The target is a bacterial cupin domain protein.

Target sequence: MKFNAIHVDTHGETHFGDEEFHERELAMGPPPNPVGRLSDFGAVTSMSVISFPAGTEAPAHNAPQPYICIILSGVGEVATSDGHSRRFQAGELLFCNDLTGKGHVTRAITDLTLAFVNRLCR

Starting minibinder sequence: NRPLTPEEEEDVAQLKQQFYNAQGGLEKFEKKLAGKPGNKGIQMLVAQLKHQRSINHRAASEIGGFTFEELLAAYEAYKAAQ

Predicted complex (target, then binder):
């Protein structure tokens, strides 16, 4: 299963790309019971929820640690240093892995509510 | 006061690095905020970085008993070595 991610290259430029996790079947019981699909993101240290008013723009910054940004409501826009930008809406995940380099810009297009999930990558 | 397991040592090392990254970001954006004190985006970044620093300190303390002052001293040593 692939999720949107921000990565940094060896030159310090940030890019959109993928974070991929192995997906496995999770049986809900013997047939004909449904079969789920599970992707395990591993350990986390914390989760928090934050809201930004529409028009809030954070200048270029890095993720201080690997985290997952989950859009709970509204629309956000993220710009990477390579000149690309993308909009994210409720139900979308963004993995932020740019611990170094030029960082990324974030902007609240609407009033925006996010969850931040801090990953403990082992 | 017991020795940490290898897994606990790895977690602590990662949490210390995350603390250093948050502290470095705070120093950068507190300086930027002083130049643009009404900027909501910088205000929110500073608040978020303070929160992240607090979380990393708390997690490191729960594993290895590190105080906030010890982590700040370790950050200063880390920064000087860069």
């Amino acid at each position: 299963m692939k999720f949107n991610a921000i990565h940094v290259d060896t030159h310090g430029e940030t890019h959109f790309g993928d974070e991929e996790f192995h997906e496995r079947e999770l049986a809900m019981g013997p047939p004909p019971n449904p079969v789920g699909r599970l992707s395990d993101f591993g350990a986390v240290t914390s989760m928090s929820v934050i809201s930004f008013p529409a028009g809030t723009e954070a200048p270029a910054h890095n993720a201080p640690q690997p985290y997952i940004c989950i859009i709970l409501s509204g629309v956000g826009e993220v710009a990477t240093s390579d000149g690309h930008s993308r909009r994210f809406q409720a139900g979308e995940l963004l993995f932020c892995n740019d611990l170094t380099g030029k960082g990324h810009v974030t902007r609240a297009i609407t009033d925006l509510t996010l969850a931040f999930v801090n990953r403990l990558c082992r | 006061n017991r020795p940490l397991t290898p897994e606990e040592e790895e977690d602590v090392a990662q949490l210390k690095q995350q603390f250093y990254n948050a502290q470095g970001g705070l120093e950068k954006f507190e300086k930027k905020l002083a130049g643009k004190p009404g900027n909501k985006g910088i205000q929110m970044l500073v608040a978020q970085l303070k929160h992240q620093r607090s979380i990393n300190h708390r997690a490191a303390s729960e594993i290895g008993g590190f105080t906030f002052e010890e982590l700040l001293a370790a950050y200063e040593a880390y920064k000087a070595a860069q």

All structures and effects on binding here are computed, and should be read as plausible estimates rather than measurements.

The first trial makes the substitution p.Ile55Ala in binder helix 2, where isoleucine rests against target Ser46. Predicted binding moves upward. Ala55 only grazes target Ser46 and Asn118, while binder His51 and Ala59 gain contact with target Ser48 and Thr45. The smaller side chain probably lets the helix settle closer, although binder Gln52 loses a hydrogen bond to target Gln65. This variant becomes the template, the best design so far and the base for further substitutions.

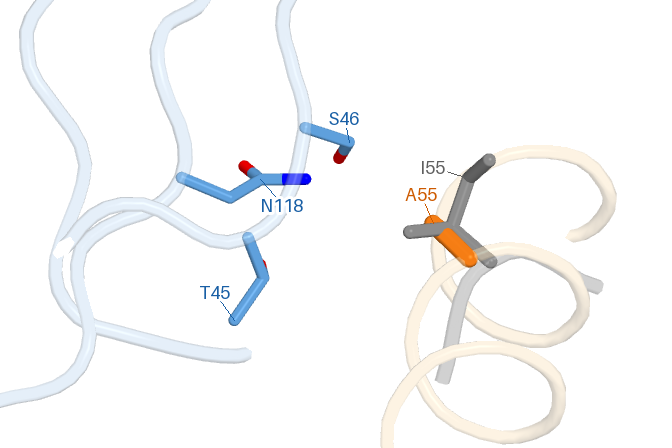
The p.Ile55Ala site, with the old side chain gray, the new one orange, and target Thr45, Ser46 and Asn118 blue. The close-ups each come from a single predicted structure, whose polar contacts are dashed; the discussion ignores those that don't recur across predictions.

Trial 2 combines p.Asp11Phe, p.Gln14Met, p.Ala22Met and p.Gly41Val. In binder helix 1, Asp11 forms a salt bridge with target Arg122, Gln14 hydrogen-bonds to the backbone of target Cys121, and Ala22 brushes target Pro64. Binder Gly41, in helix 2, skims target Thr56 through Pro59. The variant is predicted to be a far weaker binder than the template. It cannot be placed reliably, and lost polar contacts and crowding are both possible causes.

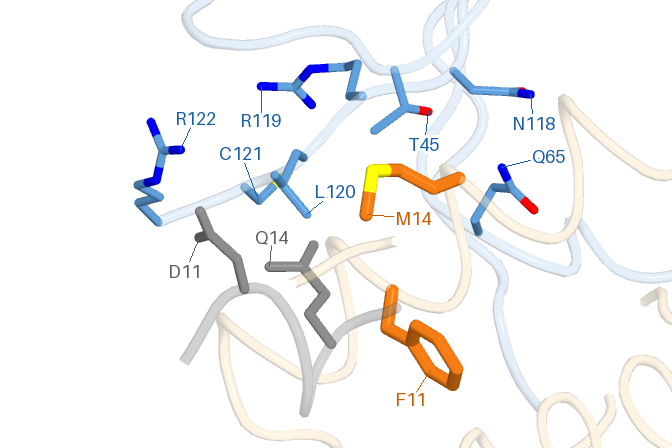
Substitutions p.Gln14Met and p.Asp11Phe, overlaid on the template's pose near target Leu120, Cys121 and Arg122.

Trial 3 makes p.Ala59Leu in helix 2, where alanine touches target Thr45. This sharply reduces predicted binding. No dependable complex emerges, perhaps because leucine is too bulky for the helix as it sits here.

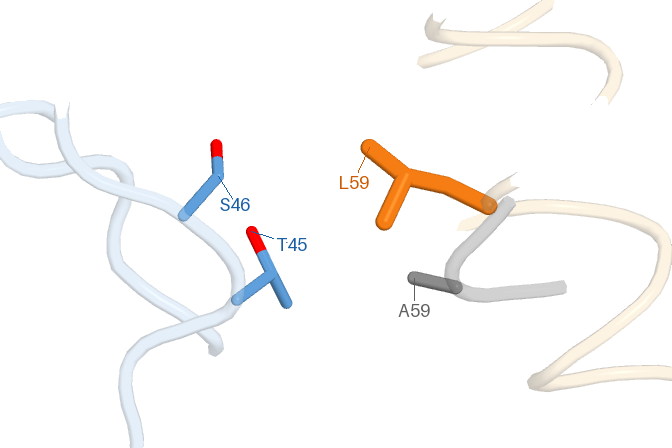
Substitution p.Ala59Leu, overlaid on the template's pose near target Thr45 and Ser46.

Trial 4 pairs p.Ala59Leu with p.Gln18Phe, replacing a helix 1 glutamine that lies against target Gln65. Modelled binding is far down on the template. The binder's placement is again uncertain, so phenylalanine does not appear to rescue the leucine variant.

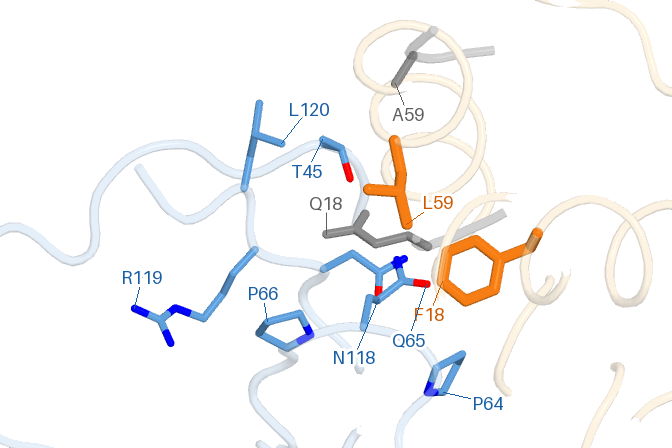
Substitutions p.Gln18Phe and p.Ala59Leu, overlaid on the template's pose near target Gln65 and Thr45.

Trial 5 tests p.Gln18Phe alone, at the same contact with target Gln65. Predicted binding heads steeply downward. The substitution is enough to harm this template, though there are no trustworthy contacts to show why.

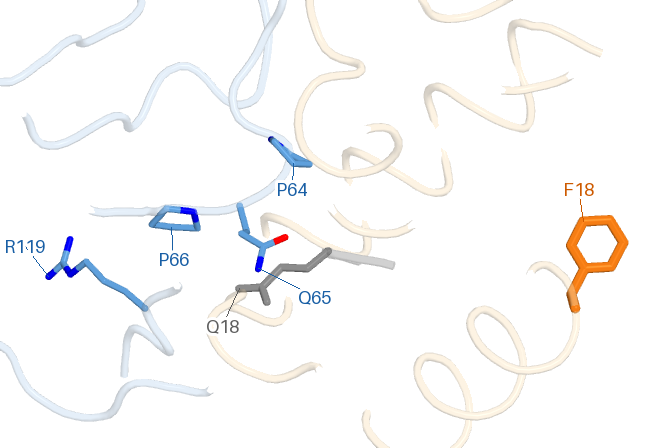
Substitution p.Gln18Phe, overlaid on the template's pose near target Pro64, Gln65 and Pro66.

Trial 6 introduces p.Gln48Phe and p.His51Ser in helix 2, where the original residues meet target strand residues Phe116 and Ser48, respectively. The result is a much weaker predicted binder, with no clear docking arrangement. Added bulk at one position or lost reach at the other could be responsible.

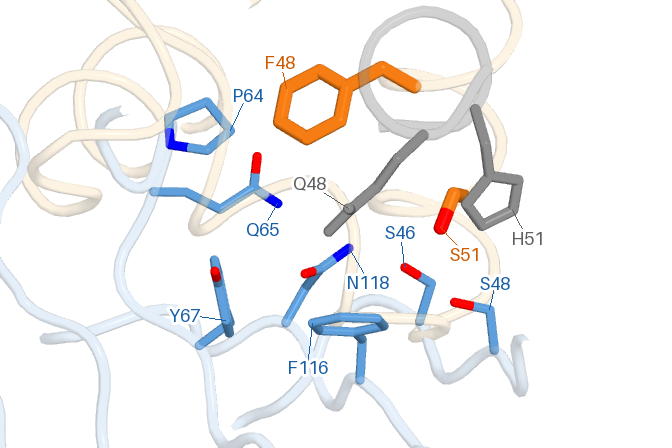
Substitutions p.Gln48Phe and p.His51Ser, overlaid on the template's pose near target Ser48 and Phe116.

Trial 7 makes p.Ala55His, where alanine lightly touches target Ser46 and Asn118. This greatly reduces expected binding and leaves the complex unresolved. Since isoleucine also trails alanine, the site probably has little room.

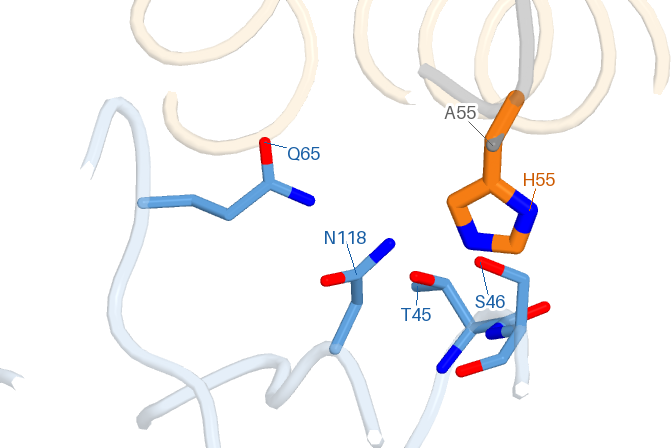
Substitution p.Ala55His, overlaid on the template's pose near target Ser46 and Asn118.

Trial 8 combines p.Asn21Trp and p.Gly41Trp. Binder Asn21 hydrogen-bonds to the backbone of target Pro64, while binder Gly41 makes only glancing contact. Computed binding is down against the template. Trp21 lies against target Gln65, Pro66 and Leu99, and Trp41 covers a target patch including Phe52, Thr56 and Arg107. The binder shifts, and its Leu45 leaves target Ala58 and Pro59. The added contacts apparently do not repay the displacement and the lost hydrogen bond.

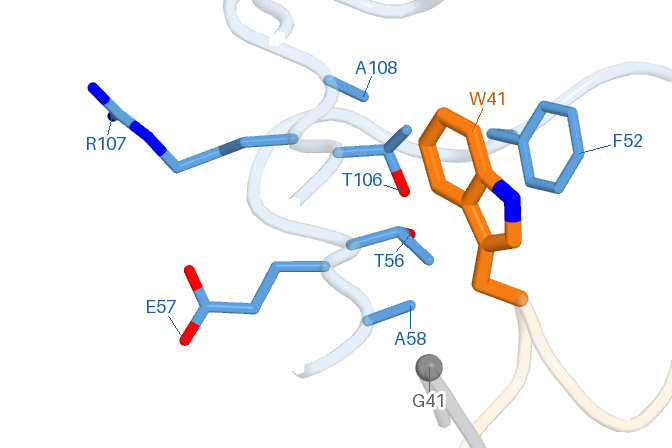
Substitution p.Gly41Trp among target Phe52, Thr56, Ala58 and Arg107.

Trial 9 joins p.Gln18Phe with p.Asn56Thr. Both original residues meet target Gln65, the helix 2 asparagine through a hydrogen bond. The predicted direction is upward, and the variant becomes the template. Phe18 contacts target Gln65 and Pro66, while Thr56 keeps the hydrogen bond. Aromatic rings pack well against proline, but phenylalanine alone is unfavorable in trial 5, so its effect seems to depend on its neighbors.

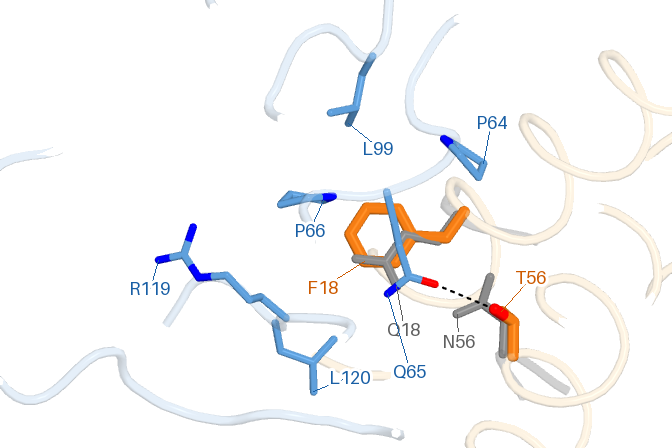
Substitutions p.Gln18Phe and p.Asn56Thr beside target Gln65 and Pro66.

Trial 10 makes p.Ile42Leu, p.Thr56Asn, p.Ala59Leu and p.Glu69Lys. Binder Ile42 touches target Pro59 and binder Thr56 bonds to target Gln65, while the binder's Ala59 and helix 3 Glu69 have no steady partner in this template. The variant is a stronger predicted binder, and all four substitutions carry forward. Leu42 and Asn56 preserve their predecessors' contacts, Leu59 reaches target Thr45, and Lys69 remains unengaged. Binder Gln48 and His51 gain hydrogen bonds to target Ser48 and Ser46, suggesting a better-seated helix 2. No single substitution can be credited, and the contacts do not explain why Leu59, or Phe18 alongside Asn56, is now tolerated.

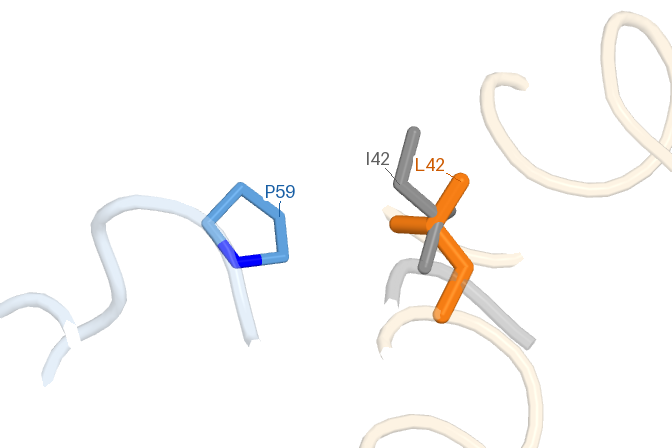
Substitution p.Ile42Leu beside target Pro59.

Trial 11 makes p.His51Asn, replacing a histidine that bonds to target Ser46 and leans on target Ser48. This does essentially nothing to predicted binding, and the template stays. Asn51 finds no steady partner, so the histidine's contacts appear dispensable.

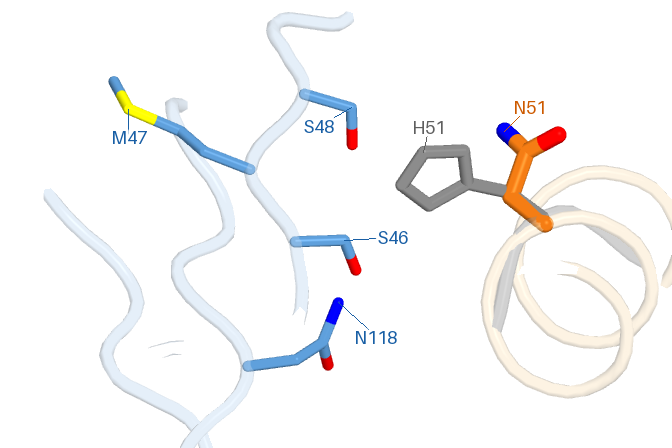
Substitution p.His51Asn near target Ser46 and Ser48.

Trial 12 pairs p.Phe29Val with p.Gly41Asn. The helix 1 phenylalanine rests on target His61, and the glycine skims target Thr56 through Ala58. Modelled binding is far down, with no credible placement. Losing the ring may matter, as may adding a side chain at binder position 41, where every replacement tried accompanies a decline.

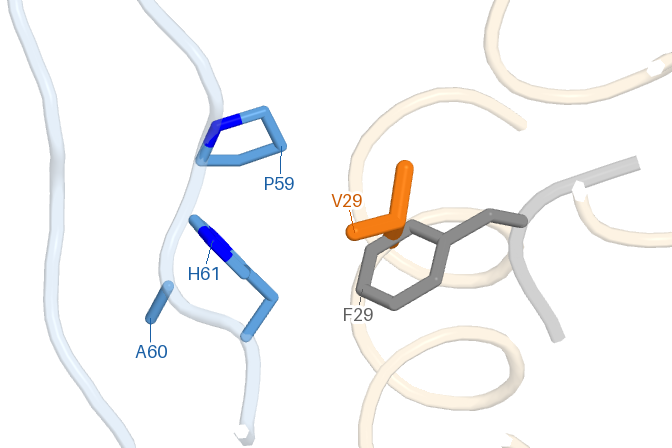
Substitution p.Phe29Val, overlaid on the template's pose near target Pro59, Ala60 and His61.

Trial 13 combines p.Glu10Arg, p.Leu15Lys, p.Gln52Arg and p.Ala55Ser. On the binder, Glu10 has no steady partner, Leu15 meets target Leu120, Gln52 hydrogen-bonds to target Asn118, and Ala55 brushes target Thr45 and Ser46. Predicted binding turns sharply downward. No reliable complex is obtained, but placing positive charges at the packed binder positions 15 and 52 is a plausible cost.

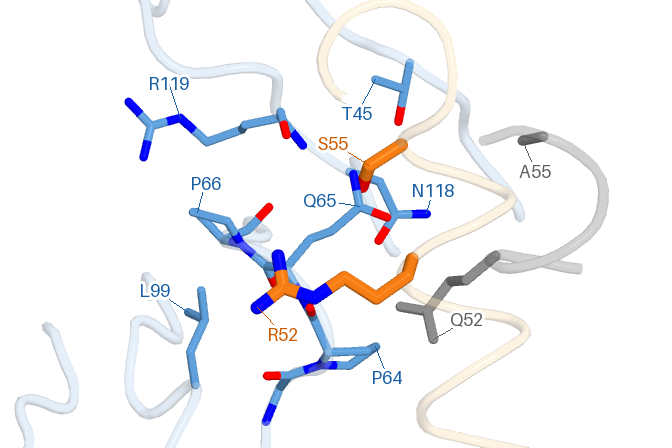
Substitutions p.Gln52Arg and p.Ala55Ser, overlaid on the template's pose near target Thr45, Pro64 and Asn118.

Trial 14 makes p.Met44Phe in helix 2, where methionine nestles against target Ile50 and Phe52. The variant is expected to bind far more weakly than the template. Its placement is uncertain; a rigid ring may fit this hydrophobic patch less readily than a flexible chain.

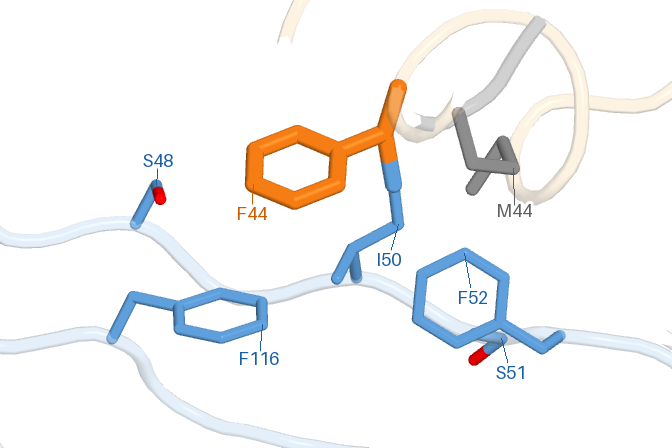
Substitution p.Met44Phe near target Ile50, Phe52 and Phe116.

Trial 15 introduces p.Asp11Gln, p.Asn21Val, p.Met44Trp and p.Asn56Tyr. The original residues engage the target at Arg122, the Pro64 backbone, the Ile50/Phe52 patch and Gln65, respectively. The substitutions greatly reduce computed binding. Trp44 extends to target Ala58 and Phe116, and Tyr56 still bonds to target Gln65, but Gln11 loses the salt bridge and Val21 the backbone hydrogen bond. Binder Gln48 also leaves target Phe116, possibly displaced by the tryptophan. These losses probably outweigh the extra packing.

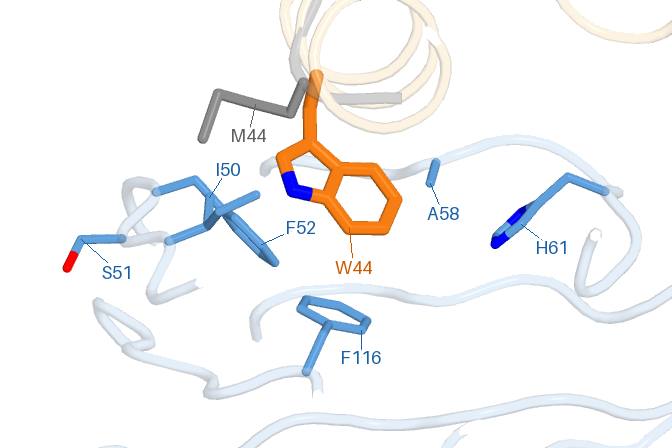
Substitution p.Met44Trp among target Ile50, Phe52, Ala58 and Phe116.

Trial 16 makes p.Asp11Leu, p.Gln14Leu, p.Leu15His and p.Phe29Arg. The first three original residues hold the target's Leu120 to Arg122 loop, and the fourth meets target His61. Predicted binding is down against the template. Leu14 and His15 still touch the loop, and Arg29 adds a hydrogen bond to the backbone of target Ala60. However, position 11's salt bridge and position 14's backbone hydrogen bond disappear, which may explain the decline.

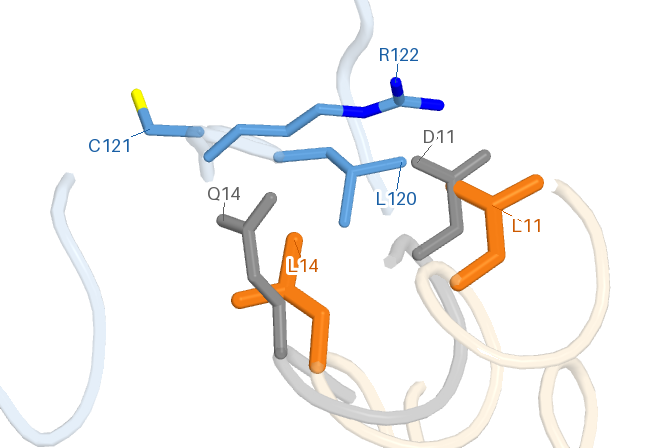
Substitutions p.Gln14Leu and p.Asp11Leu beside target Leu120, Cys121 and Arg122.

The best design is that of trial 10, predicted to bind far better than the start. It carries p.Gln18Phe, p.Ile42Leu, p.Ile55Ala, p.Ala59Leu and p.Glu69Lys.

Final sequence: NRPLTPEEEEDVAQLKQFFYNAQGGLEKFEKKLAGKPGNKGLQMLVAQLKHQRSANHRLASEIGGFTFKELLAAYEAYKAAQ

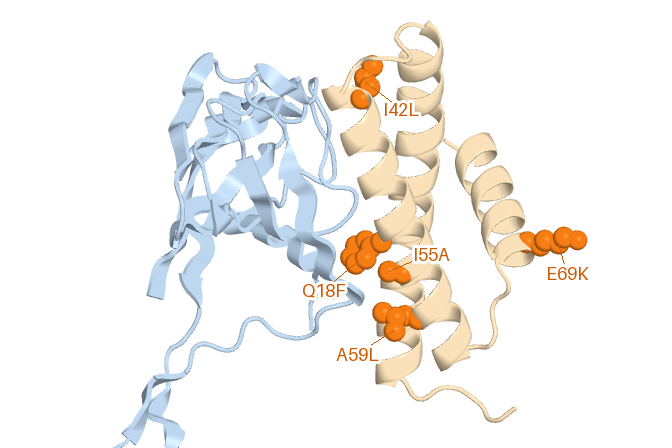
The final complex, with the target pale blue, the binder pale orange and side chains that differ from the start as orange spheres.

The predictions favor a binder whose helix 1 holds the target's loops through precise polar contacts: an acid at position 11 for target Arg122, and amides at 14 and 21 for the backbones of target Cys121 and Pro64. Binder Leu15 and Phe29 add packing against target Leu120 and His61.

On helix 2, they favor flexible methionine at 44 for target Ile50 and Phe52, aliphatic residues at 42, 45 and 49 for target Pro59, His61 and Pro64, and amides at 48, 52 and 56 for target Ser48, Asn118 and Gln65. Small alanine at 55 gives the only predicted gain traced to a single substitution. Binder Phe18 and Leu59 suit only some sequence backgrounds, and binder His51 appears replaceable. The predictions argue against bulk at 55 and rings at 44 and, less certainly because the evidence comes from combined substitutions, against side chains at 41, positive charges at 15 and 52, and trading polar anchors for hydrophobic surface.